Interviewer: A proline stands out at this site, near the start of a helix and close to an acidic loop. The target is the Regulator of ribonuclease activity B domain-containing protein.

Its sequence: MIEYLMVFPQRDDAEAVADELREDDLAQVRVVRDALAGEDDSEDHDWAVHVRVDTIEDPSSAPARALSDRFEAMATERGGWLDADPSAAG

The starting 63-residue minibinder: PTREEVIAALGASYVLNSIAKLKNERKTKSGEYSEEEAEEARKAIKVHEAMMATLLRMINALE

Predicted starting complex, target first:
Amino acid sequence: MIEYLMVFPQRDDAEAVADELREDDLAQVRVVRDALAGEDDSEDHDWAVHVRVDTIEDPSSAPARALSDRFEAMATERGGWLDADPSAAG
Amino acid sequence: PTREEVIAALGASYVLNSIAKLKNERKTKSGEYSEEEAEEARKAIKVHEAMMATLLRMINALE
Repeated sequence: MIEYLMVFPQRDDAEAVADELREDDLAQVRVVRDALAGEDDSEDHDWAVHVRVDTIEDPSSAPARALSDRFEAMATERGGWLDADPSAAG
Repeated sequence: PTREEVIAALGASYVLNSIAKLKNERKTKSGEYSEEEAEEARKAIKVHEAMMATLLRMINALE
């Protein structure tokens, strides 16, 4: 199992990417508010797309790198980025 | 093409086969499909699994 996190300033961009990925029947795709600091409920939050892929075990493998490259491209097309540590987005 | 480009293409092919395999697995589990459709899905899964195994062997040979 490997995980990816794409981060976007706009919710609409995060939702669009998540909808596209769900068409590929990936294991789990979720859109969450990415809390930057504290418990502030202000409108100034990033939005994250969390992707969990169960069919690949090694995060350094060629398939995992191919997914990383694809997700990075999808994120940057919409003003977002691929987070280096998806497990830290808690 | 460079060795790294070949490895990247093989990795991308593995991902596509994995996605196709998952879609076919859903068909076998959902109960919304005929027995004929489920049997075709089971055959497709075996094809995708064989391709994935071959792609990993090729990747490992080049890395």

How do they meet?

Designer: Tyr14 and Val15, on the binder's first helix, rest against that proline, target Pro63. All structures and outcomes here are computed, not measured.

Interviewer: Further along that helix, binder Leu22 contacts target Thr55, and binder Lys23 grazes target Glu23, Asp24 and Asp25. Is p.Leu22Thr with p.Lys23Tyr likely to harm binding?

Designer: Yes, likely very harmful. No reliable complex emerges. Shortening the leucine and removing a positive charge beside an acidic patch could both contribute.

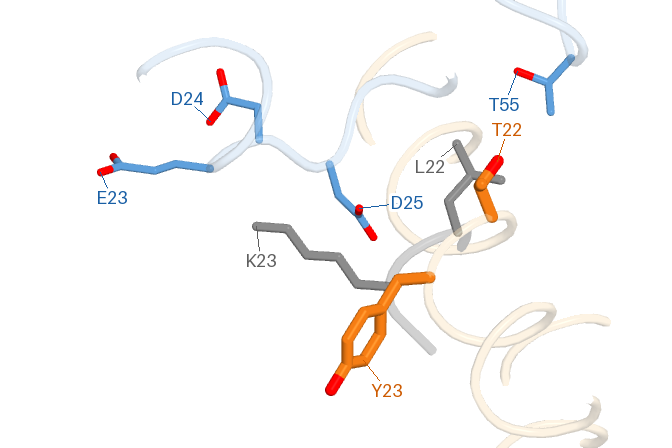
Binder p.Leu22Thr and p.Lys23Tyr, old side chains gray and new ones orange, with target Glu23, Asp24, Asp25 and Thr55 in blue. Only one of the repeated predictions is pictured each time, with dashes for its possible hydrogen bonds; the discussion ignores those that don't recur across predictions.

Interviewer: Binder Val15 sits against target Pro63 and Leu67. With p.Val15Tyr alongside p.Lys23Tyr, would the binder hold more firmly?

Designer: No, far less firmly, by prediction. Its placement becomes uncertain. Tyrosine may be too bulky for the valine's niche, though either replacement could be responsible.

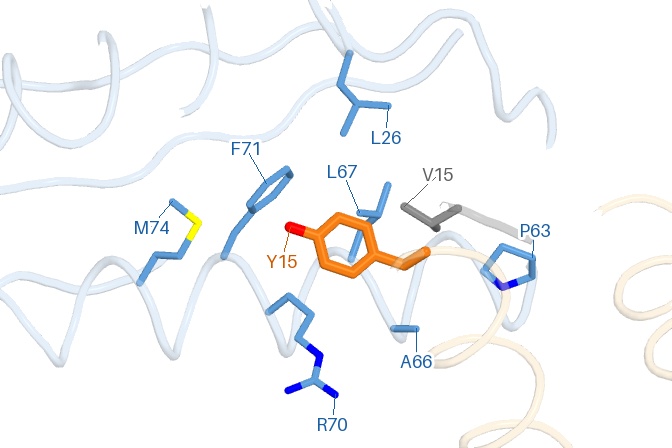
Binder p.Val15Tyr among target residues including Pro63, Leu67 and Arg70.

Interviewer: On the first helix, binder Ser18 and Arg26 brush target Thr55 and Asp25, respectively. Where does p.Ser18Tyr with p.Arg26Glu belong: stronger, weaker or unchanged?

Designer: Much weaker, as modelled, with no dependable bound structure. Glutamate may repel the acidic loop, and the rigid ring may fit poorly.

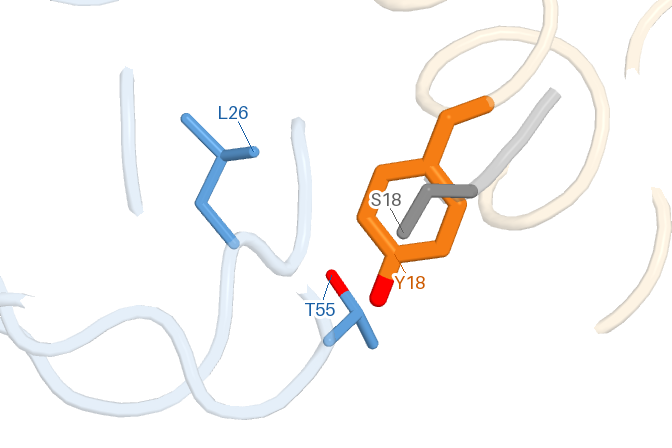
Binder p.Ser18Tyr with target Leu26 and Thr55.

Interviewer: Binder Ile7, early in the first helix, skims target Ala62 and Arg65. Suppose p.Ile7Thr comes with p.Leu22Val, beside target Thr55. Is the binder poorer?

Designer: Yes, it is predicted to be poorer. Binder Thr7 keeps those light contacts, Val22 leans on target Asp25 instead of Thr55, and binder Ile59 gains contact with target Pro63. Both new residues are beta-branched and may support the helix less well.

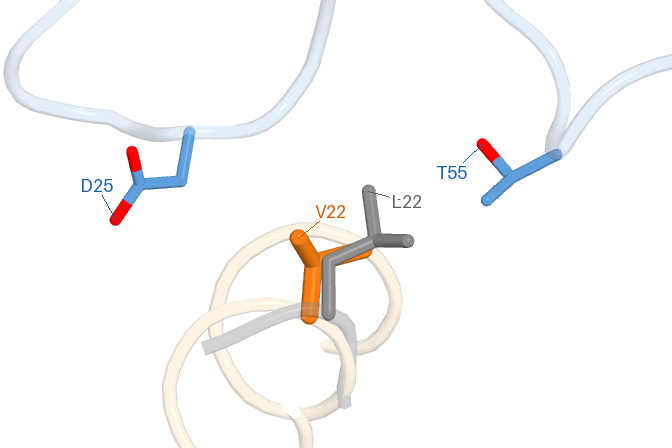
Binder p.Leu22Val with target Asp25 and Thr55.

Interviewer: Binder Ala8, also in the first helix, just reaches target Ala66. Does p.Ala8Trp, with p.Val15Leu against target Pro63 and Leu67, sacrifice strength?

Designer: Yes, a great deal of predicted strength. The binder finds no convincing position, perhaps because larger side chains hold it away from the target helix.

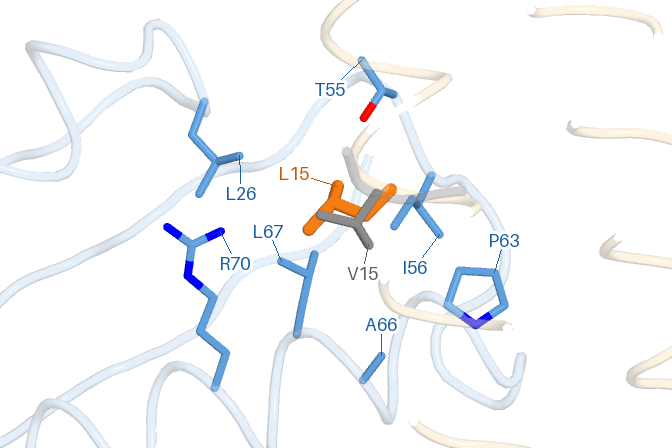
Binder p.Val15Leu among target residues including Pro63, Ala66 and Leu67.

Interviewer: Binder Tyr14 covers target Pro63, and binder Ile19, on the same helix, meets target Asp24 and Leu26. Is p.Tyr14Leu with p.Ile19Val a gain or a loss?

Designer: A large predicted loss, leaving no trustworthy contacts to inspect. Both side chains shrink, which may open gaps at the interface.

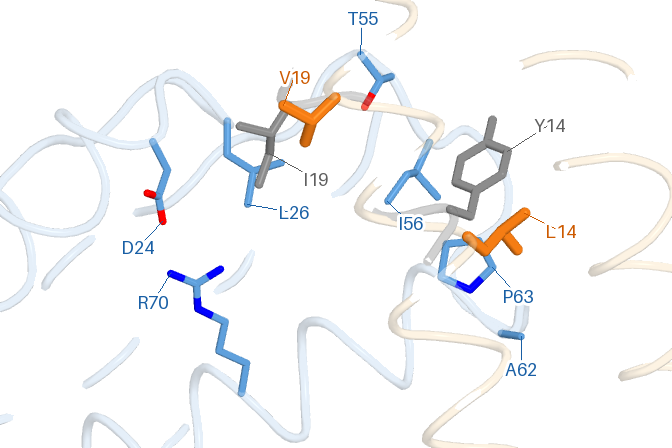
Binder p.Tyr14Leu and p.Ile19Val with target residues including Asp24, Leu26 and Pro63.

Interviewer: On the second helix, binder Ile59 lies against target Ala62. Is p.Ile59Met, with p.Tyr14Phe over target Pro63, likely to hurt?

Designer: Yes, likely severely. The bound arrangement is unresolved, so contacts cannot explain it. The missing hydroxyl or methionine's flexibility could matter.

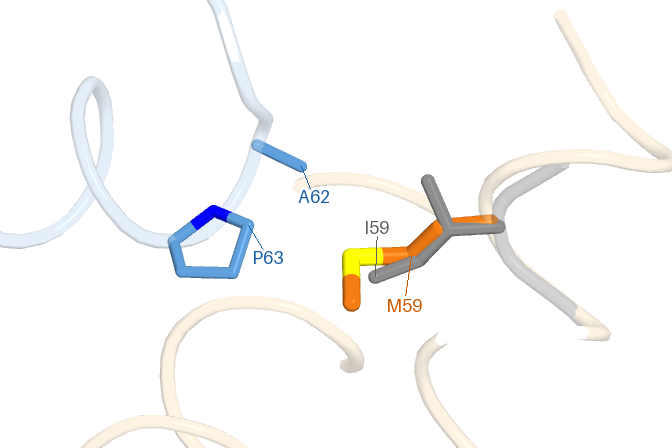
Binder p.Ile59Met, overlaid on the earlier design's pose, with target Ala62 and Pro63.

Interviewer: Binder Gly11, in the first helix, lightly touches target Ala62, Pro63 and Ala66. Would p.Gly11Trp, with p.Lys23Arg by the acidic loop, give a firmer hold?

Designer: No, the computed hold is far weaker, with no credible docking. Since arginine preserves the charge, I suspect tryptophan, which needs room that glycine does not.

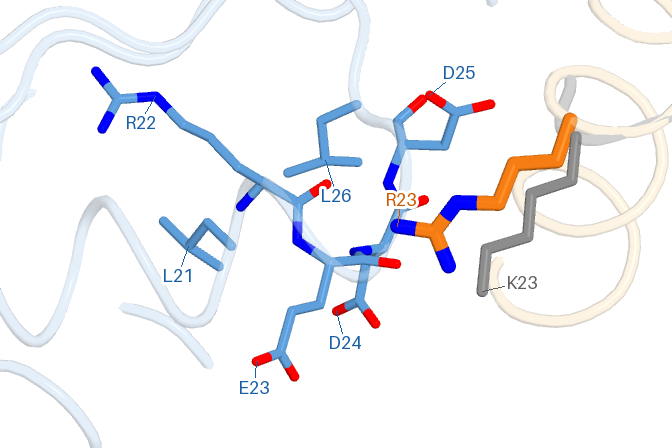
Binder p.Lys23Arg, overlaid on the earlier pose, with target residues including Glu23, Asp24 and Asp25.

Interviewer: Binder Leu16 and Lys29, both in the first helix, have no lasting target contact. How would you sort p.Leu16Asp with p.Lys29Arg: stronger, weaker or unchanged?

Designer: Much stronger in prediction, so this variant becomes the current lead and both replacements carry forward. Binder Asp16 forms a salt bridge with target Arg70, while binder Arg29 stays unengaged. The new charge pair is the plausible cause, although no variant isolates it.

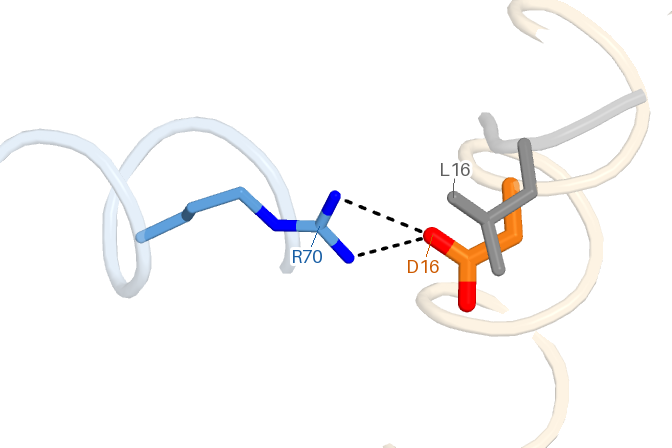
Binder p.Leu16Asp with target Arg70.

Interviewer: In the current lead, binder Leu22 rests on target Asp25 and Leu26, and binder Gly11 still skims the target helix. Suppose p.Gly11Phe and p.Leu22Ser are present. Is binding poorer?

Designer: Yes, it is expected to be far poorer. No clear binding mode remains. Phenylalanine probably crowds the helix, while serine gives up nonpolar surface.

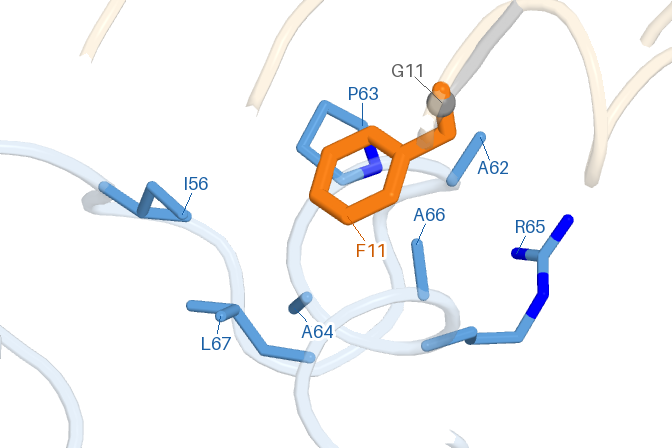
Binder p.Gly11Phe, overlaid on the earlier pose, with target residues including Ala62, Pro63 and Ala66.

Interviewer: The binder's terminal Glu63 makes a salt bridge with target Arg65, and binder Ile7 grazes target Ala62 and Arg65. Does p.Ile7Val with p.Glu63Asp cost strength?

Designer: Yes, modelled strength drops sharply. Binder Asp63 has no stable partner, and Val7 brushes only target Ala62. Aspartate keeps the charge but seems too short to reach the arginine.

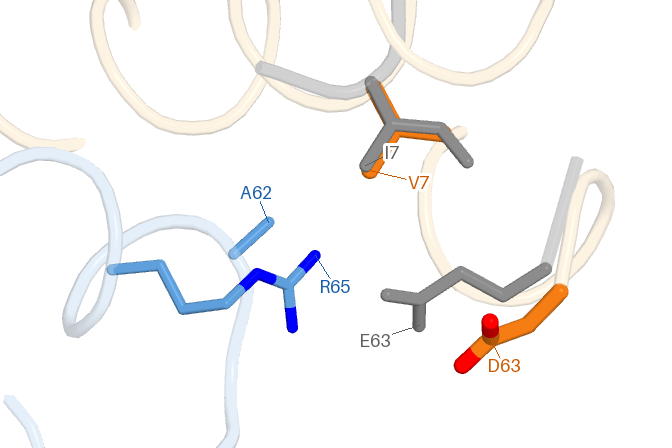
Binder p.Ile7Val and p.Glu63Asp with target Ala62 and Arg65.

Interviewer: Binder Arg26 now lies along target Asp25 and forms a salt bridge with it. Is p.Arg26Val, with p.Ile7Tyr near target Ala62 and Arg65, a gain or a loss?

Designer: A heavy computed loss, without a reliable placement. Valine cannot make that bridge, and tyrosine may add awkward bulk.

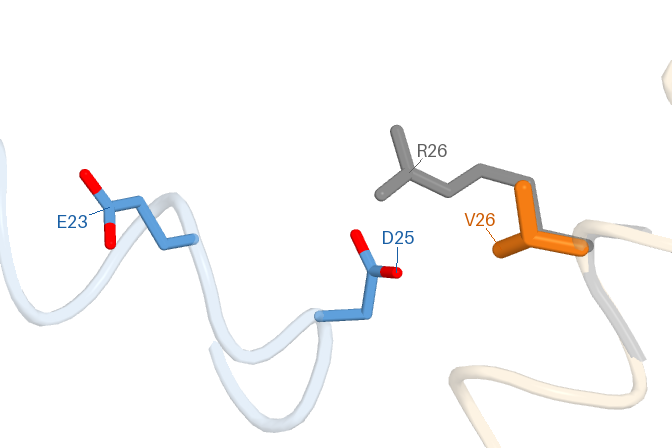
Binder p.Arg26Val, overlaid on the earlier pose, with target Glu23 and Asp25.

Interviewer: Binder Ala12, in the first helix, brushes target Ala66 and Arg70. Is p.Ala12Glu, with p.Ile19Thr against target Asp24 and Leu26, likely to be harmful?

Designer: Yes, likely very harmful. Yet binder Glu12 pairs with target Arg70, and binder Thr19 keeps its neighbours. Binder Tyr14 gains a hydrogen bond to the backbone of target Thr55 and contact with target Ile56, while binder Leu22 also reaches Thr55. Binder Lys23 does lose the current lead's salt bridge to target Asp24, but the contacts don't readily explain so large a fall.

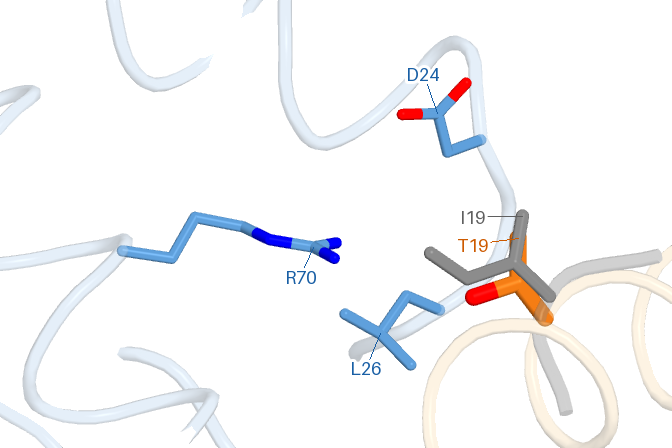
Binder p.Ile19Thr with target Asp24, Leu26 and Arg70.

Interviewer: Binder Ser18 only grazes target Leu26 and Thr55, while binder Ile19 meets target Asp24 and Leu26. With p.Ser18Leu and p.Ile19Ser, would the binder hold more firmly?

Designer: Yes, more firmly, the prediction says, and both replacements join the current lead. Binder Leu18 nestles against target Leu26, Thr55 and Ile56, and binder Ser19 hydrogen-bonds to target Asp24. Binder Leu22 adds target Thr55, though binder Lys23 lies less snugly against Asp24. Together they seem to match the surface better, with leucine facing nonpolar groups and a hydroxyl facing a carboxylate.

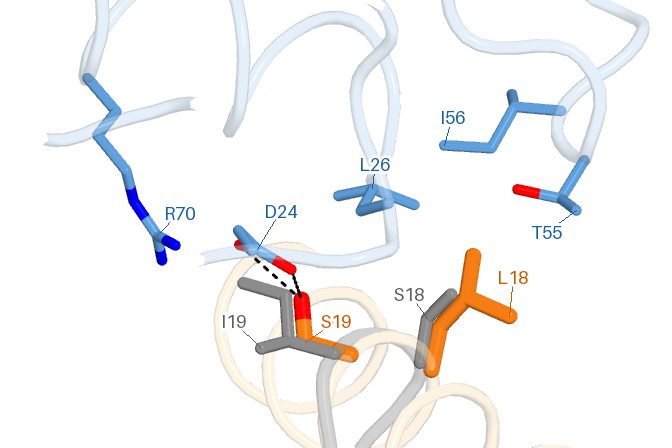
Binder p.Ser18Leu and p.Ile19Ser with target Asp24, Leu26, Thr55, Ile56 and Arg70.

Interviewer: Binder Leu22 now spans target Asp25, Leu26 and Thr55, and binder Val15 remains against target Pro63 and Leu67. Is p.Val15Glu with p.Leu22Tyr stronger, weaker or unchanged?

Designer: Far weaker, as computed, with no convincing complex. Burying a charge against nonpolar residues is probably costly, and tyrosine may overfill the leucine's place.

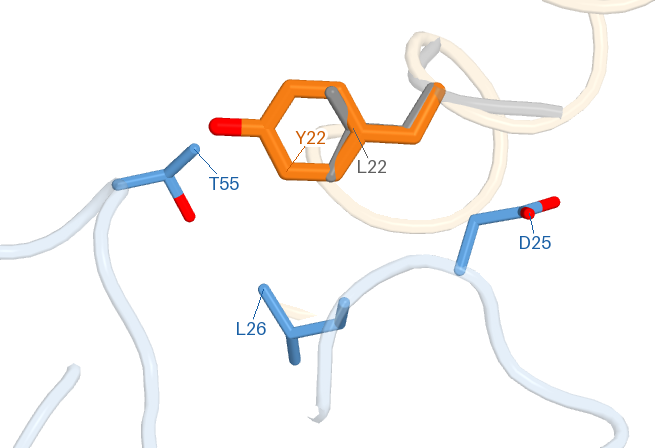
Binder p.Leu22Tyr, overlaid on the earlier pose, with target Asp25, Leu26 and Thr55.

Interviewer: Neither binder Ser13, in the first helix, nor Leu56, in the second, consistently touches the target. Suppose we have p.Ser13Leu and p.Leu56Glu. Is the binder poorer?

Designer: No, it is predicted to be about as good, and the current lead stays. Neither new residue engages the target, which probably explains the tolerance.

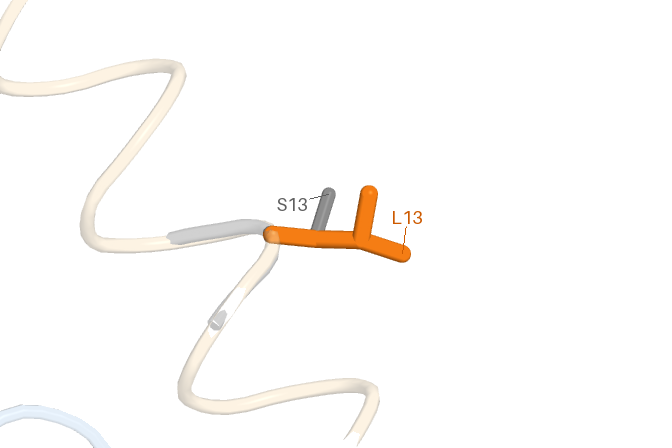
Binder p.Ser13Leu, with no target residue close enough to draw.

Interviewer: Binder Leu22 and Arg26 both lean on target Asp25, the leucine also on target Leu26 and Thr55. Does p.Leu22Pro with p.Arg26Lys sacrifice strength?

Designer: Yes, predicted strength falls steeply. Binder Pro22 retains only target Asp25, and binder Lys26 keeps the salt bridge without the close packing. Binder Ser19 loses its hydrogen bond, although binder Val15 and the Ala12 backbone gain contacts with target Arg70. Proline may distort the helix as well as covering less surface.

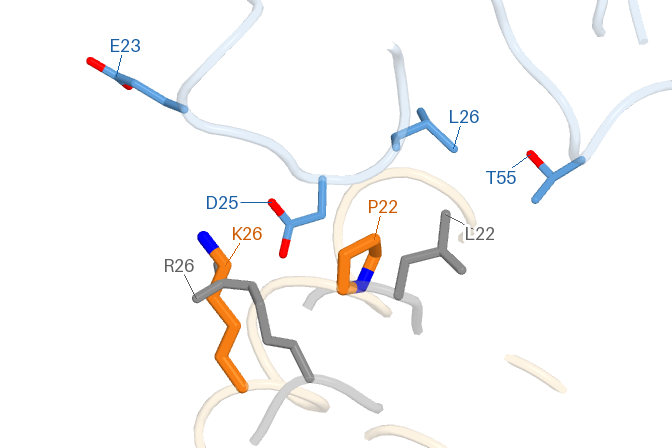
Binder p.Leu22Pro and p.Arg26Lys with target Glu23, Asp25, Leu26 and Thr55.

Interviewer: Binder Gly11 skims target Ala62, Pro63 and Ala66, and binder Glu63 pairs with target Arg65. Would p.Gly11Ser with p.Glu63Gln be a gain or a loss?

Designer: A predicted loss. Binder Ser11 settles against target Ala62, while binder Ile59 loses that contact. Binder Gln63 merely brushes target Ala62 and Arg65. Losing the salt bridge probably hurts, and even serine may crowd this spot.

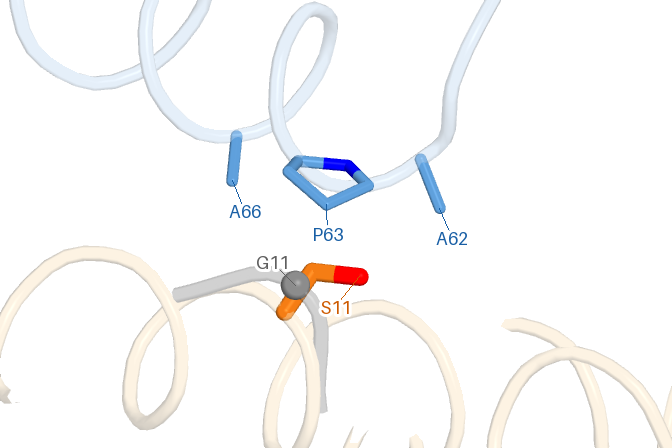
Binder p.Gly11Ser with target Ala62, Pro63 and Ala66.

Interviewer: Which design ranks best overall?

Designer: The one carrying p.Leu16Asp, p.Ser18Leu, p.Ile19Ser and p.Lys29Arg. It is predicted to bind far better than the start, with a confidently modelled interface.

Its sequence: PTREEVIAALGASYVDNLSAKLKNERKTRSGEYSEEEAEEARKAIKVHEAMMATLLRMINALE

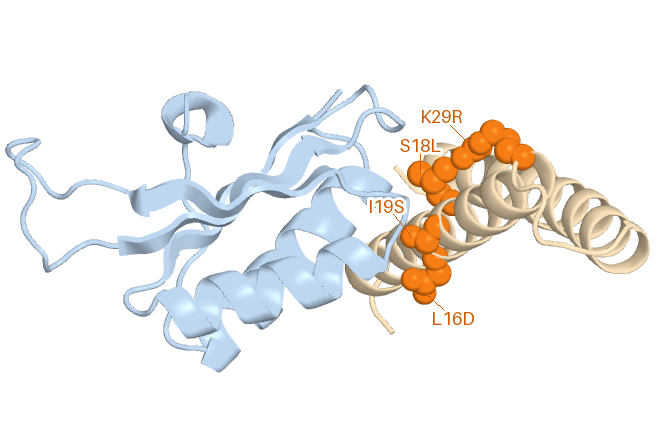
The whole final complex, target pale blue and binder pale orange, with side chains that differ from the start as orange spheres.

Interviewer: What does this target want from a binder?

Designer: The predictions favor a helix with a closely fitted nonpolar middle. Binder Tyr14 and Val15 cover target Pro63, with the valine also on target Leu67. Binder Leu18 and Leu22 cover target Leu26 and Thr55, and binder Ile59, from the second helix, meets target Ala62.

Around that, they favor complementary polar groups: binder Asp16 for target Arg70, a full-length glutamate at binder position 63 for target Arg65, binder Ser19 and Lys23 for target Asp24, and binder Arg26 for target Asp25.

They disfavor variants that enlarge binder Gly11 or Val15, replace its Tyr14 or Leu22, shorten or neutralize its Glu63, or remove positive charge facing the acidic loop. Because the replacements come in pairs, each single-position preference remains an inference.